# Mutating an antibody Fv against UPF0235 protein CJD35_18490

The site on the bacterial UPF0235 protein CJD35_18490 poses a mixed chemical problem. Its loops place aspartates and backbone polar groups among aliphatic side chains, while nearby strands carry arginines. A binder has to cover the nonpolar surface and find partners for the polar groups it takes out of water.

Target: MARPKVSCPPRADILALVDGAGRLPVRVTPNASADAITLATADGILHVRTTATPEGGKANEAVLKLLAAALGQPVSALELLRGSTGRNKIVRVI

Starting Fv: VH: EVQLVESGGGLVQPGGSLKLSCAASGFTFSDHFMNWVRQAPGKGLEWVARILNKDGDYDTYYADSVKDRFTISRDDSKNTAYLQMNNLKTEDTAVYYCARIGGDPGDPGFYWGQGTLVTVSS VL: QTVVTQEPSLTVSPGGTVTLTCGSSTGAGAGAPNANWVQQKPGQAPRGLIGSATNRFSGTPARFSGSLLGGKAALTLSGVQPEDEAEYYCLLVYRQYWVFGGGTKLTVL

Co-folded model of the target and the binder:
Amino acid sequence: MARPKVSCPPRADILALVDGAGRLPVRVTPNASADAITLATADGILHVRTTATPEGGKANEAVLKLLAAALGQPVSALELLRGSTGRNKIVRVI
Amino acid sequence: EVQLVESGGGLVQPGGSLKLSCAASGFTFSDHFMNWVRQAPGKGLEWVARILNKDGDYDTYYADSVKDRFTISRDDSKNTAYLQMNNLKTEDTAVYYCARIGGDPGDPGFYWGQGTLVTVSS
Amino acid sequence: QTVVTQEPSLTVSPGGTVTLTCGSSTGAGAGAPNANWVQQKPGQAPRGLIGSATNRFSGTPARFSGSLLGGKAALTLSGVQPEDEAEYYCLLVYRQYWVFGGGTKLTVL
């Protein structure tokens, strides 16, 4: 059966936050009740909620998968540049 | 209480340099991006520069009008942001504010300093 | 490059209701959900009112509300007071740049 859709903004609205070098600031809320992506964060930071736990890089992997799906790209097209251990991260997007 | 205090403004001739400081207190400075905004006499607000925090590799962004002349920086150990202004022009005359938006559930404010006046005149 | 557009001026009577709007010249979703509202009274530093389009910052009176309206950000003042006479700036984030609108001068009379 179809999976529940992840709440997320249109692709173009996510891309409007990506800088000229393809970098996107992201804040992660792990252990959330559902996966979601929102634009409702202050100061140009994309907010990503994940059901994944923060331990062992699980949240990082889940965040990249959620972003890849929202952008219509394979996960391999994204790269975690900064913030592997913190909730504030920088992701490269083509 | 959150406070941002700018300093280092003054009178300078065209072609000169100044360095502004923004001393922060009342919040975890290293968790936040920092911005400089200026306002020329009788004019609106104009964004000048932005610096990300350590998690953002201290990446910097500049308005086109100041690119290659101004440098934003920060020292997280001193809770201070800086704006080095070189090759100043008369159109750089303005009150300079530092500003910070929170988006963190624990720190949700939008805070401004009182501003420091820079006058570029012959 | 994006331009943020606001009404240059608006007038409202005390006790009235007024809505200020904030739009972007680039349509690529630059910023309505990211909109921030700033108040500035003559001779004073700016003051943040609303962040993330709808969230009142601490100390913002309840008569100020933010919303998204037809692809624009909106600031509505209900029950306007004389002390609300000020300039109001919309701030959008686009490609990590802060982009201010030209400001709306609100006259209360």

All structures and outcomes here are computed, so every statement about binding is a model's prediction rather than a measurement. Binder residues carry HC (heavy chain) or LC (light chain), and unprefixed residues are the target's. Numbering is sequential along each chain. Each mutant is built on and compared with the working design, the best so far.

## 1. HC p.Arg50Lys + LC p.Asn34Gln

HC Arg50 in CDR-H2 forms a salt bridge with Asp43 and hydrogen-bonds to its backbone. LC Asn34 in CDR-L1 only grazes Leu17, Leu39 and Thr41. The mutant is predicted to bind better and becomes the working design.

HC Lys50 keeps the salt bridge, and HC Phe33 and HC Asn35 also engage Asp43. LC Gln34 rests against Leu17 and bonds to the Leu39 backbone. Its longer reach plausibly helps, though neither mutation is isolated.

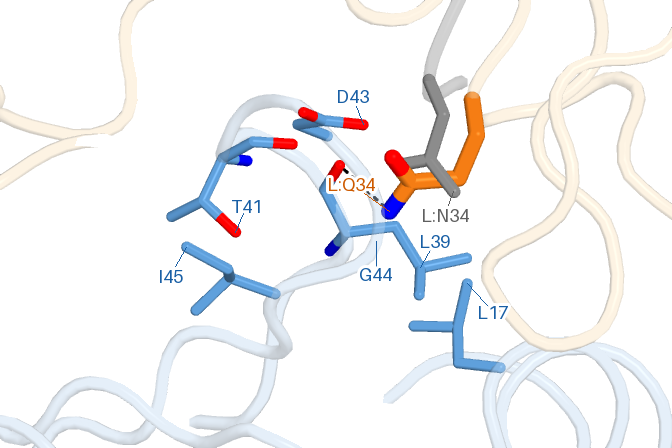
LC p.Asn34Gln near Leu17, Leu39 and Thr41, with the old side chain gray, the new one orange and target residues blue. Only one of the repeated predictions is pictured each time, with dashes for its possible hydrogen bonds; the text follows the consensus of the predictions, so the two can differ.

## 2. HC p.Asp55Pro + LC p.Pro33Val

HC Asp55 in CDR-H2 hydrogen-bonds with Arg82 and Asn88, while LC Pro33 in CDR-L1 lies against Asp13 and Leu39. Predicted binding is far worse. LC Val33 retains its neighbors, but HC Pro55 loses both bonds, probably because proline lacks a polar side chain and constrains the backbone.

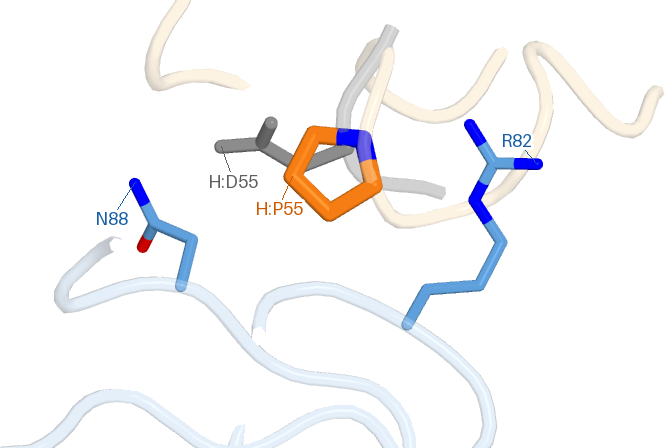
HC p.Asp55Pro beside Arg82 and Asn88.

## 3. HC p.Phe33Tyr + LC p.Gly29Lys

HC Phe33 in CDR-H1 covers Pro25, Asp43 and Ile45, and LC Gly29 in CDR-L1 skims Asp13. This pair is predicted to bind worse. The lysine finds no salt bridge, and the tyrosine loses Pro25, perhaps because its hydroxyl fits this partly nonpolar patch poorly.

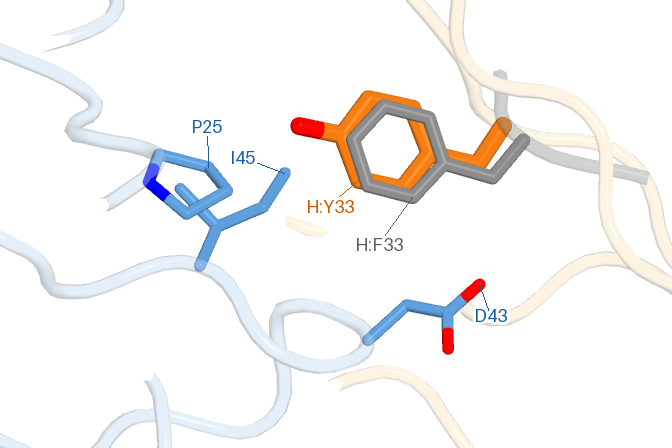
HC p.Phe33Tyr with Pro25, Asp43 and Ile45.

## 4. HC p.Phe33Tyr + HC p.Ile101Val

The same ring mutation accompanies a shortening of HC Ile101, which sits in CDR-H3 against Ala42 and Asp43. The prediction is for worse binding. Valine keeps both contacts, while tyrosine again gives up Pro25, a possible shared cause.

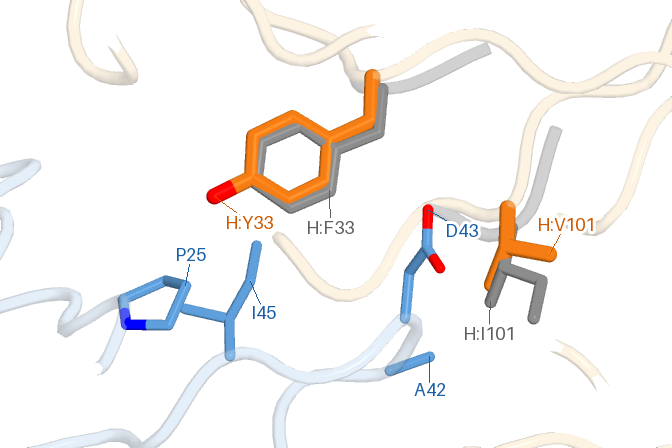
HC p.Phe33Tyr + HC p.Ile101Val near Pro25, Ala42, Asp43 and Ile45.

## 5. HC p.Gly103Asp + LC p.Asn55Phe

HC Gly103 in CDR-H3 brushes Arg27 and Ala42; LC Asn55 in CDR-L2 has no consistent partner. Predicted binding is about the same, and neither mutation is kept. The aspartate pairs with Arg27 and the phenylalanine meets Thr41, but lost hydrogen bonds at HC Asp55 and LC Gln34 may cancel these gains.

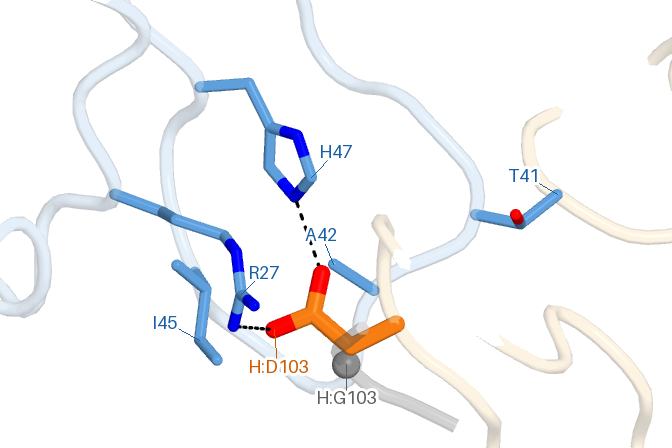
HC p.Gly103Asp near Arg27, Thr41 and Ala42.

## 6. HC p.Ile101His + LC p.Arg95Met

HC Ile101 contacts Ala42 and Asp43. LC Arg95 in CDR-L3 touches Val18 and bonds to Ala16, backbone to backbone. The mutant is predicted to bind worse. Methionine preserves that bond but loses Val18. Histidine adds Thr41, yet CDR-L1 loses packing against Leu17 and Leu39, suggesting a less snug fit.

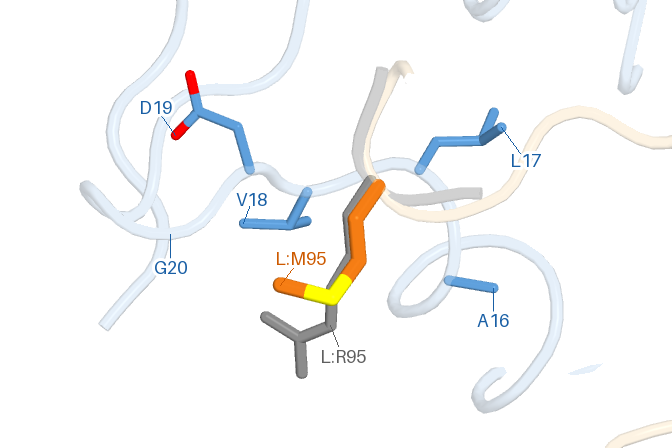
LC p.Arg95Met beside Ala16 and Val18.

## 7. HC p.Asp55Asn + LC p.Gln96Ser

HC Asp55 bonds with Arg82 and Asn88. LC Gln96 in CDR-L3 hydrogen-bonds to the Leu17 and Gly44 backbones and leans on Pro25. Modelled binding is far worse. No reliable pose emerges, so new contacts are unknown, but serine is probably too short to span those backbones.

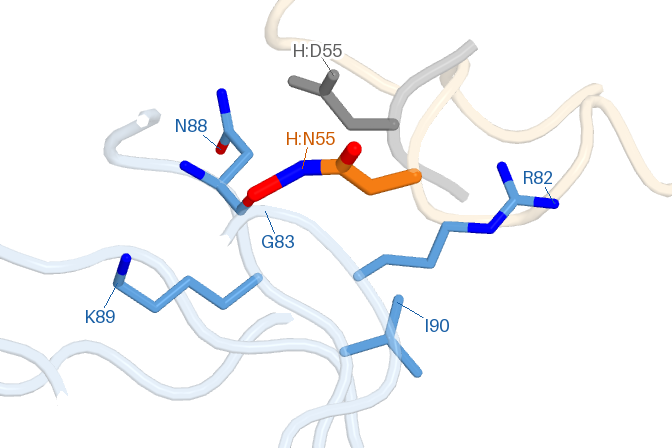
HC p.Asp55Asn with Arg82 and Asn88.

## 8. HC p.Lys50Arg + HC p.Ile101Val

HC Lys50 pairs with Asp43, and HC Ile101 lies over Ala42 and Asp43. Together, the mutations are predicted to make binding far worse. Valine holds its contacts and arginine adds some, but the bonds from HC Asn35 to Asp43 and LC Gln34 to Leu39 disappear. The bulkier guanidinium may disturb this network.

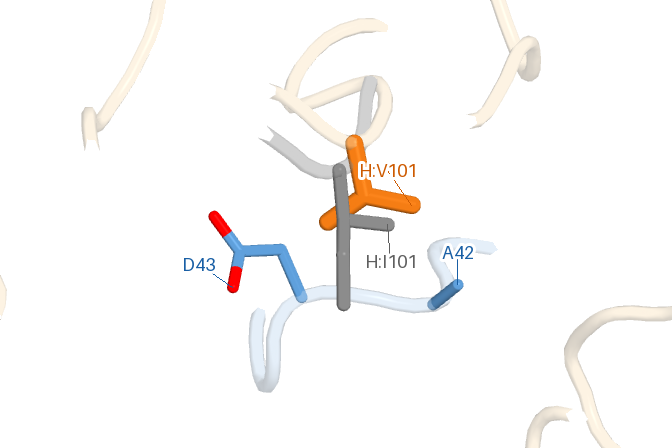
HC p.Ile101Val beside Ala42 and Asp43.

## 9. HC p.Ile101Val + LC p.Gln34Asn

Each residue loses a carbon: HC Ile101 at Ala42 and Asp43, and LC Gln34 at Leu17 and the Leu39 backbone. This mutant is predicted to bind worse. Valine retains its partners while asparagine scarcely reaches its own, consistent with length mattering at LC position 34.

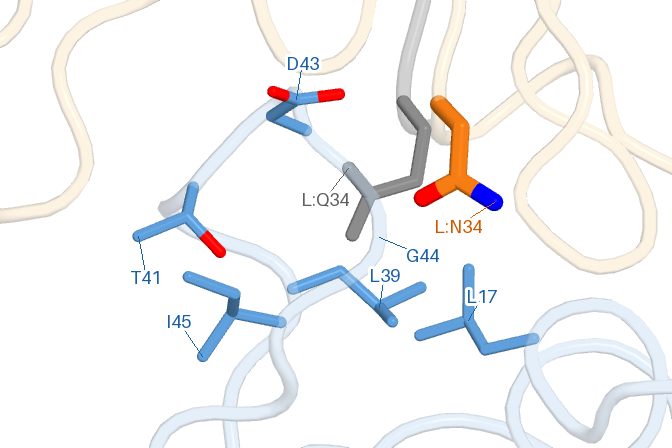
LC p.Gln34Asn near Leu17 and Leu39.

## 10. HC p.Asp55Glu + LC p.Ser52Tyr

HC Asp55 holds Arg82 and Asn88, and LC Ser52 in CDR-L2 rests on Ala40. Predicted binding worsens. Tyrosine extends to Leu39, but glutamate makes neither of the aspartate's hydrogen bonds, and HC Ile101 loses Ala42. Conserving charge apparently does not conserve the geometry.

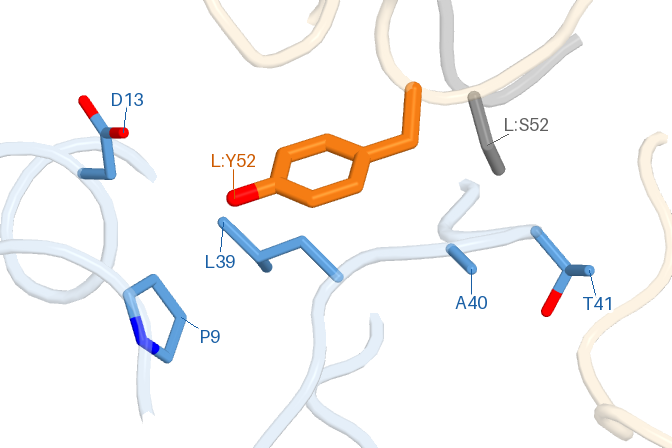
LC p.Ser52Tyr near Leu39 and Ala40.

## 11. HC p.Phe33Ser + LC p.Gln34Asn

HC Phe33 spans Pro25, Asp43 and Ile45, while LC Gln34 reaches Leu17 and Leu39. The combination is predicted to bind far worse, and its placement is too uncertain to assign contacts. Mutant 9 suffers less with the same asparagine, so removing the ring is the likelier main cost.

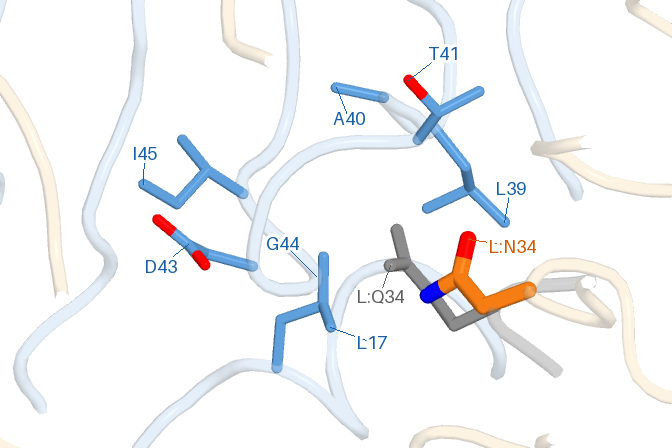
LC p.Gln34Asn with Leu17, Leu39 and Thr41.

## 12. HC p.Ile101Val + LC p.Gln96Ser

HC Ile101 touches Ala42 and Asp43, and LC Gln96 bridges Leu17 and Gly44. Computed binding is far worse, with no dependable bound structure. The serine is shared with mutant 7, which implicates loss of the glutamine bridge without isolating it.

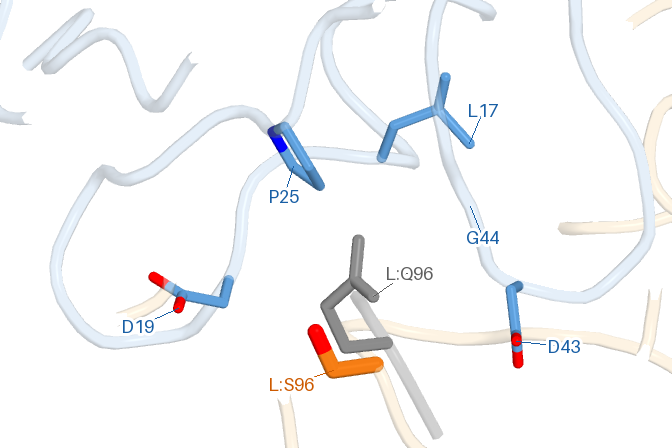
LC p.Gln96Ser with Leu17, Pro25 and Gly44.

## 13. HC p.Phe33Tyr + HC p.Gly103Ala

HC Phe33 covers Pro25, Asp43 and Ile45, whereas HC Gly103 hardly meets Arg27 and Ala42. Predicted binding is essentially unchanged, so the working design stands. Tyrosine again loses Pro25, but His47 now bonds to the HC Ala103 backbone and contacts HC Pro105, which may compensate.

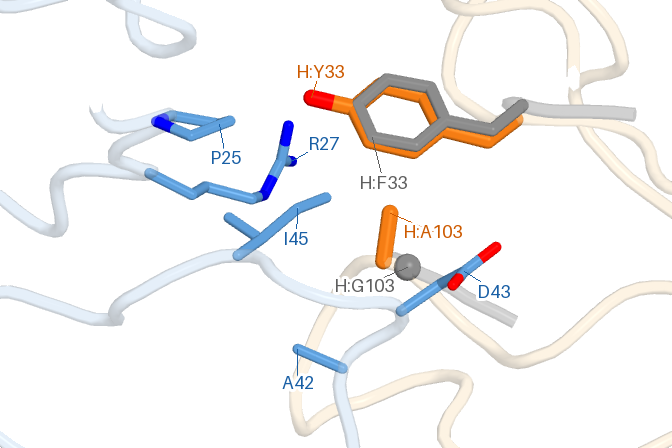
HC p.Phe33Tyr + HC p.Gly103Ala near Pro25, Arg27, Ala42 and Ile45.

## 14. HC p.Asp55Tyr + LC p.Gln34Tyr

Rings replace HC Asp55, bonded to Arg82 and Asn88, and LC Gln34, bonded to the Leu39 backbone. The mutant is predicted to bind worse. HC Tyr55 merely touches Asn88, while LC Tyr34 contacts Leu17 and Leu39 but bonds to the Asp13 backbone instead. Extra packing seems not to repay the lost bonds.

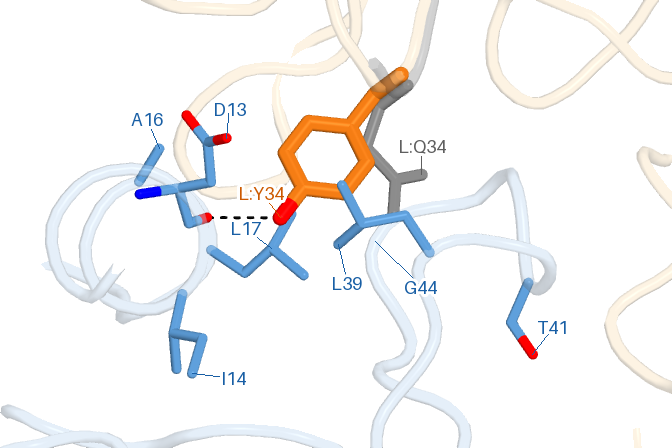
LC p.Gln34Tyr near Asp13, Leu17 and Leu39.

## 15. HC p.Gly102Ser

HC Gly102 in CDR-H3 makes only glancing contact with Ala42. Predicted to bind better, this mutant becomes the working design. Serine touches Ala42 just as lightly, so its own contacts do not explain the gain. It may restrain the loop, and elsewhere LC Gln34 gains a bond to the Gly44 backbone.

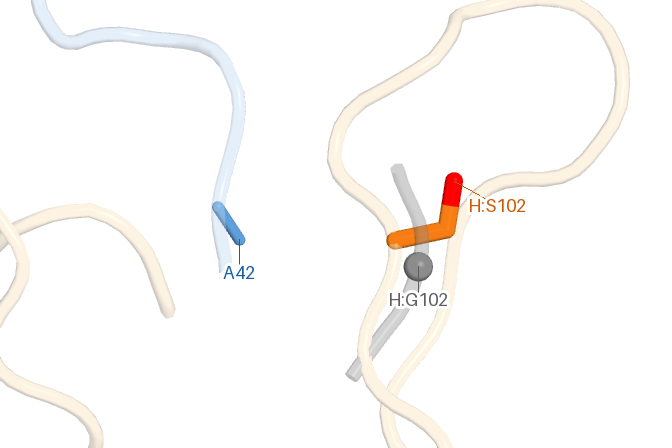
HC p.Gly102Ser beside Ala42.

## 16. LC p.Tyr94Leu

LC Tyr94 in CDR-L3 lies against the helical residue Ala16. With this mutation alone, predicted binding is far worse. Leucine hardly reaches Ala16, suggesting that the broad ring provides coverage that a shorter, branched side chain cannot.

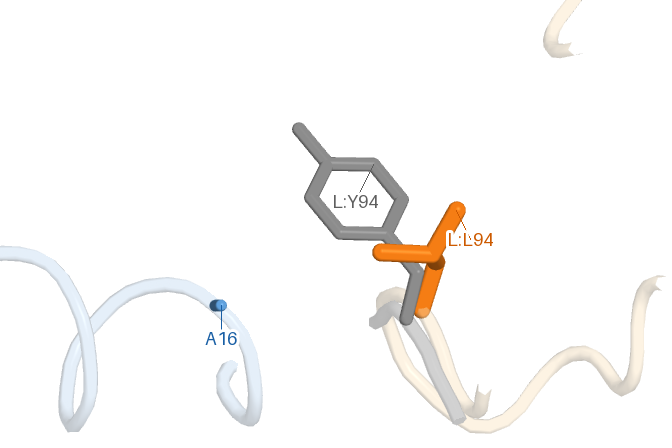
LC p.Tyr94Leu beside Ala16.

## 17. HC p.Gly103Ile + LC p.Tyr97Arg

HC Gly103 now skims Ala40 and Ala42, and LC Tyr97 in CDR-L3 has no stable target contact. The mutant is predicted to bind better, and both mutations are kept. Isoleucine covers Ala40, Thr41 and Ala42, plausibly filling space that glycine leaves open, and HC Lys50 gains a bond to the Asp43 backbone. The arginine finds no lasting partner but could contribute indirectly.

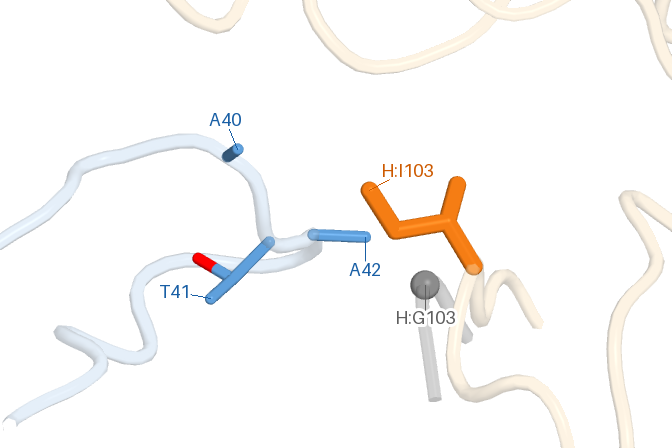
HC p.Gly103Ile with Ala40, Thr41 and Ala42.

## The resulting design

Mutant 17 is the best overall and is predicted to bind far better than the start, with a confidently modelled interface. It carries HC p.Arg50Lys + HC p.Gly102Ser + HC p.Gly103Ile + LC p.Asn34Gln + LC p.Tyr97Arg.

Final Fv: VH: EVQLVESGGGLVQPGGSLKLSCAASGFTFSDHFMNWVRQAPGKGLEWVAKILNKDGDYDTYYADSVKDRFTISRDDSKNTAYLQMNNLKTEDTAVYYCARISIDPGDPGFYWGQGTLVTVSS VL: QTVVTQEPSLTVSPGGTVTLTCGSSTGAGAGAPQANWVQQKPGQAPRGLIGSATNRFSGTPARFSGSLLGGKAALTLSGVQPEDEAEYYCLLVYRQRWVFGGGTKLTVL

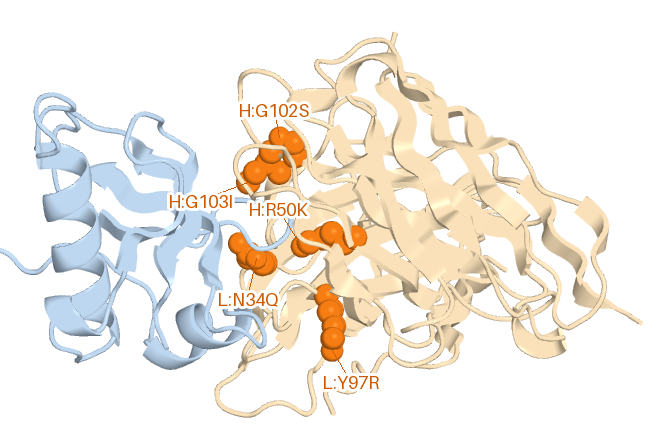
The whole final complex, with the target pale blue, the binder pale orange and side chains that differ from the start as orange spheres.

## What the predictions favor

The predictions favor enclosing the loop from Leu39 to Ile45. Asp43 takes polar partners from HC Lys50, HC Asn35 and LC Trp98, while HC Phe33, HC Ile101 and HC Ile103 supply nonpolar cover. Serine is preferred to glycine at HC position 102. Long amides at LC Gln34 and LC Gln96 reach the target backbone, and the ring of LC Tyr94 covers Ala16. Along the strands, HC Asp55 bonds to Asn88, and HC Asp57, HC Asp59 and HC Asp104 pair with Arg82, Arg23 and Arg27, respectively.

The clearest mutation to avoid is LC p.Tyr94Leu. Paired mutations also argue, less directly, against shortening either glutamine, removing the HC Phe33 ring, replacing HC Asp55 or HC Ile101, and restoring HC Arg50. Added contacts appear to help predicted binding only when the main hydrogen bonds and packing survive.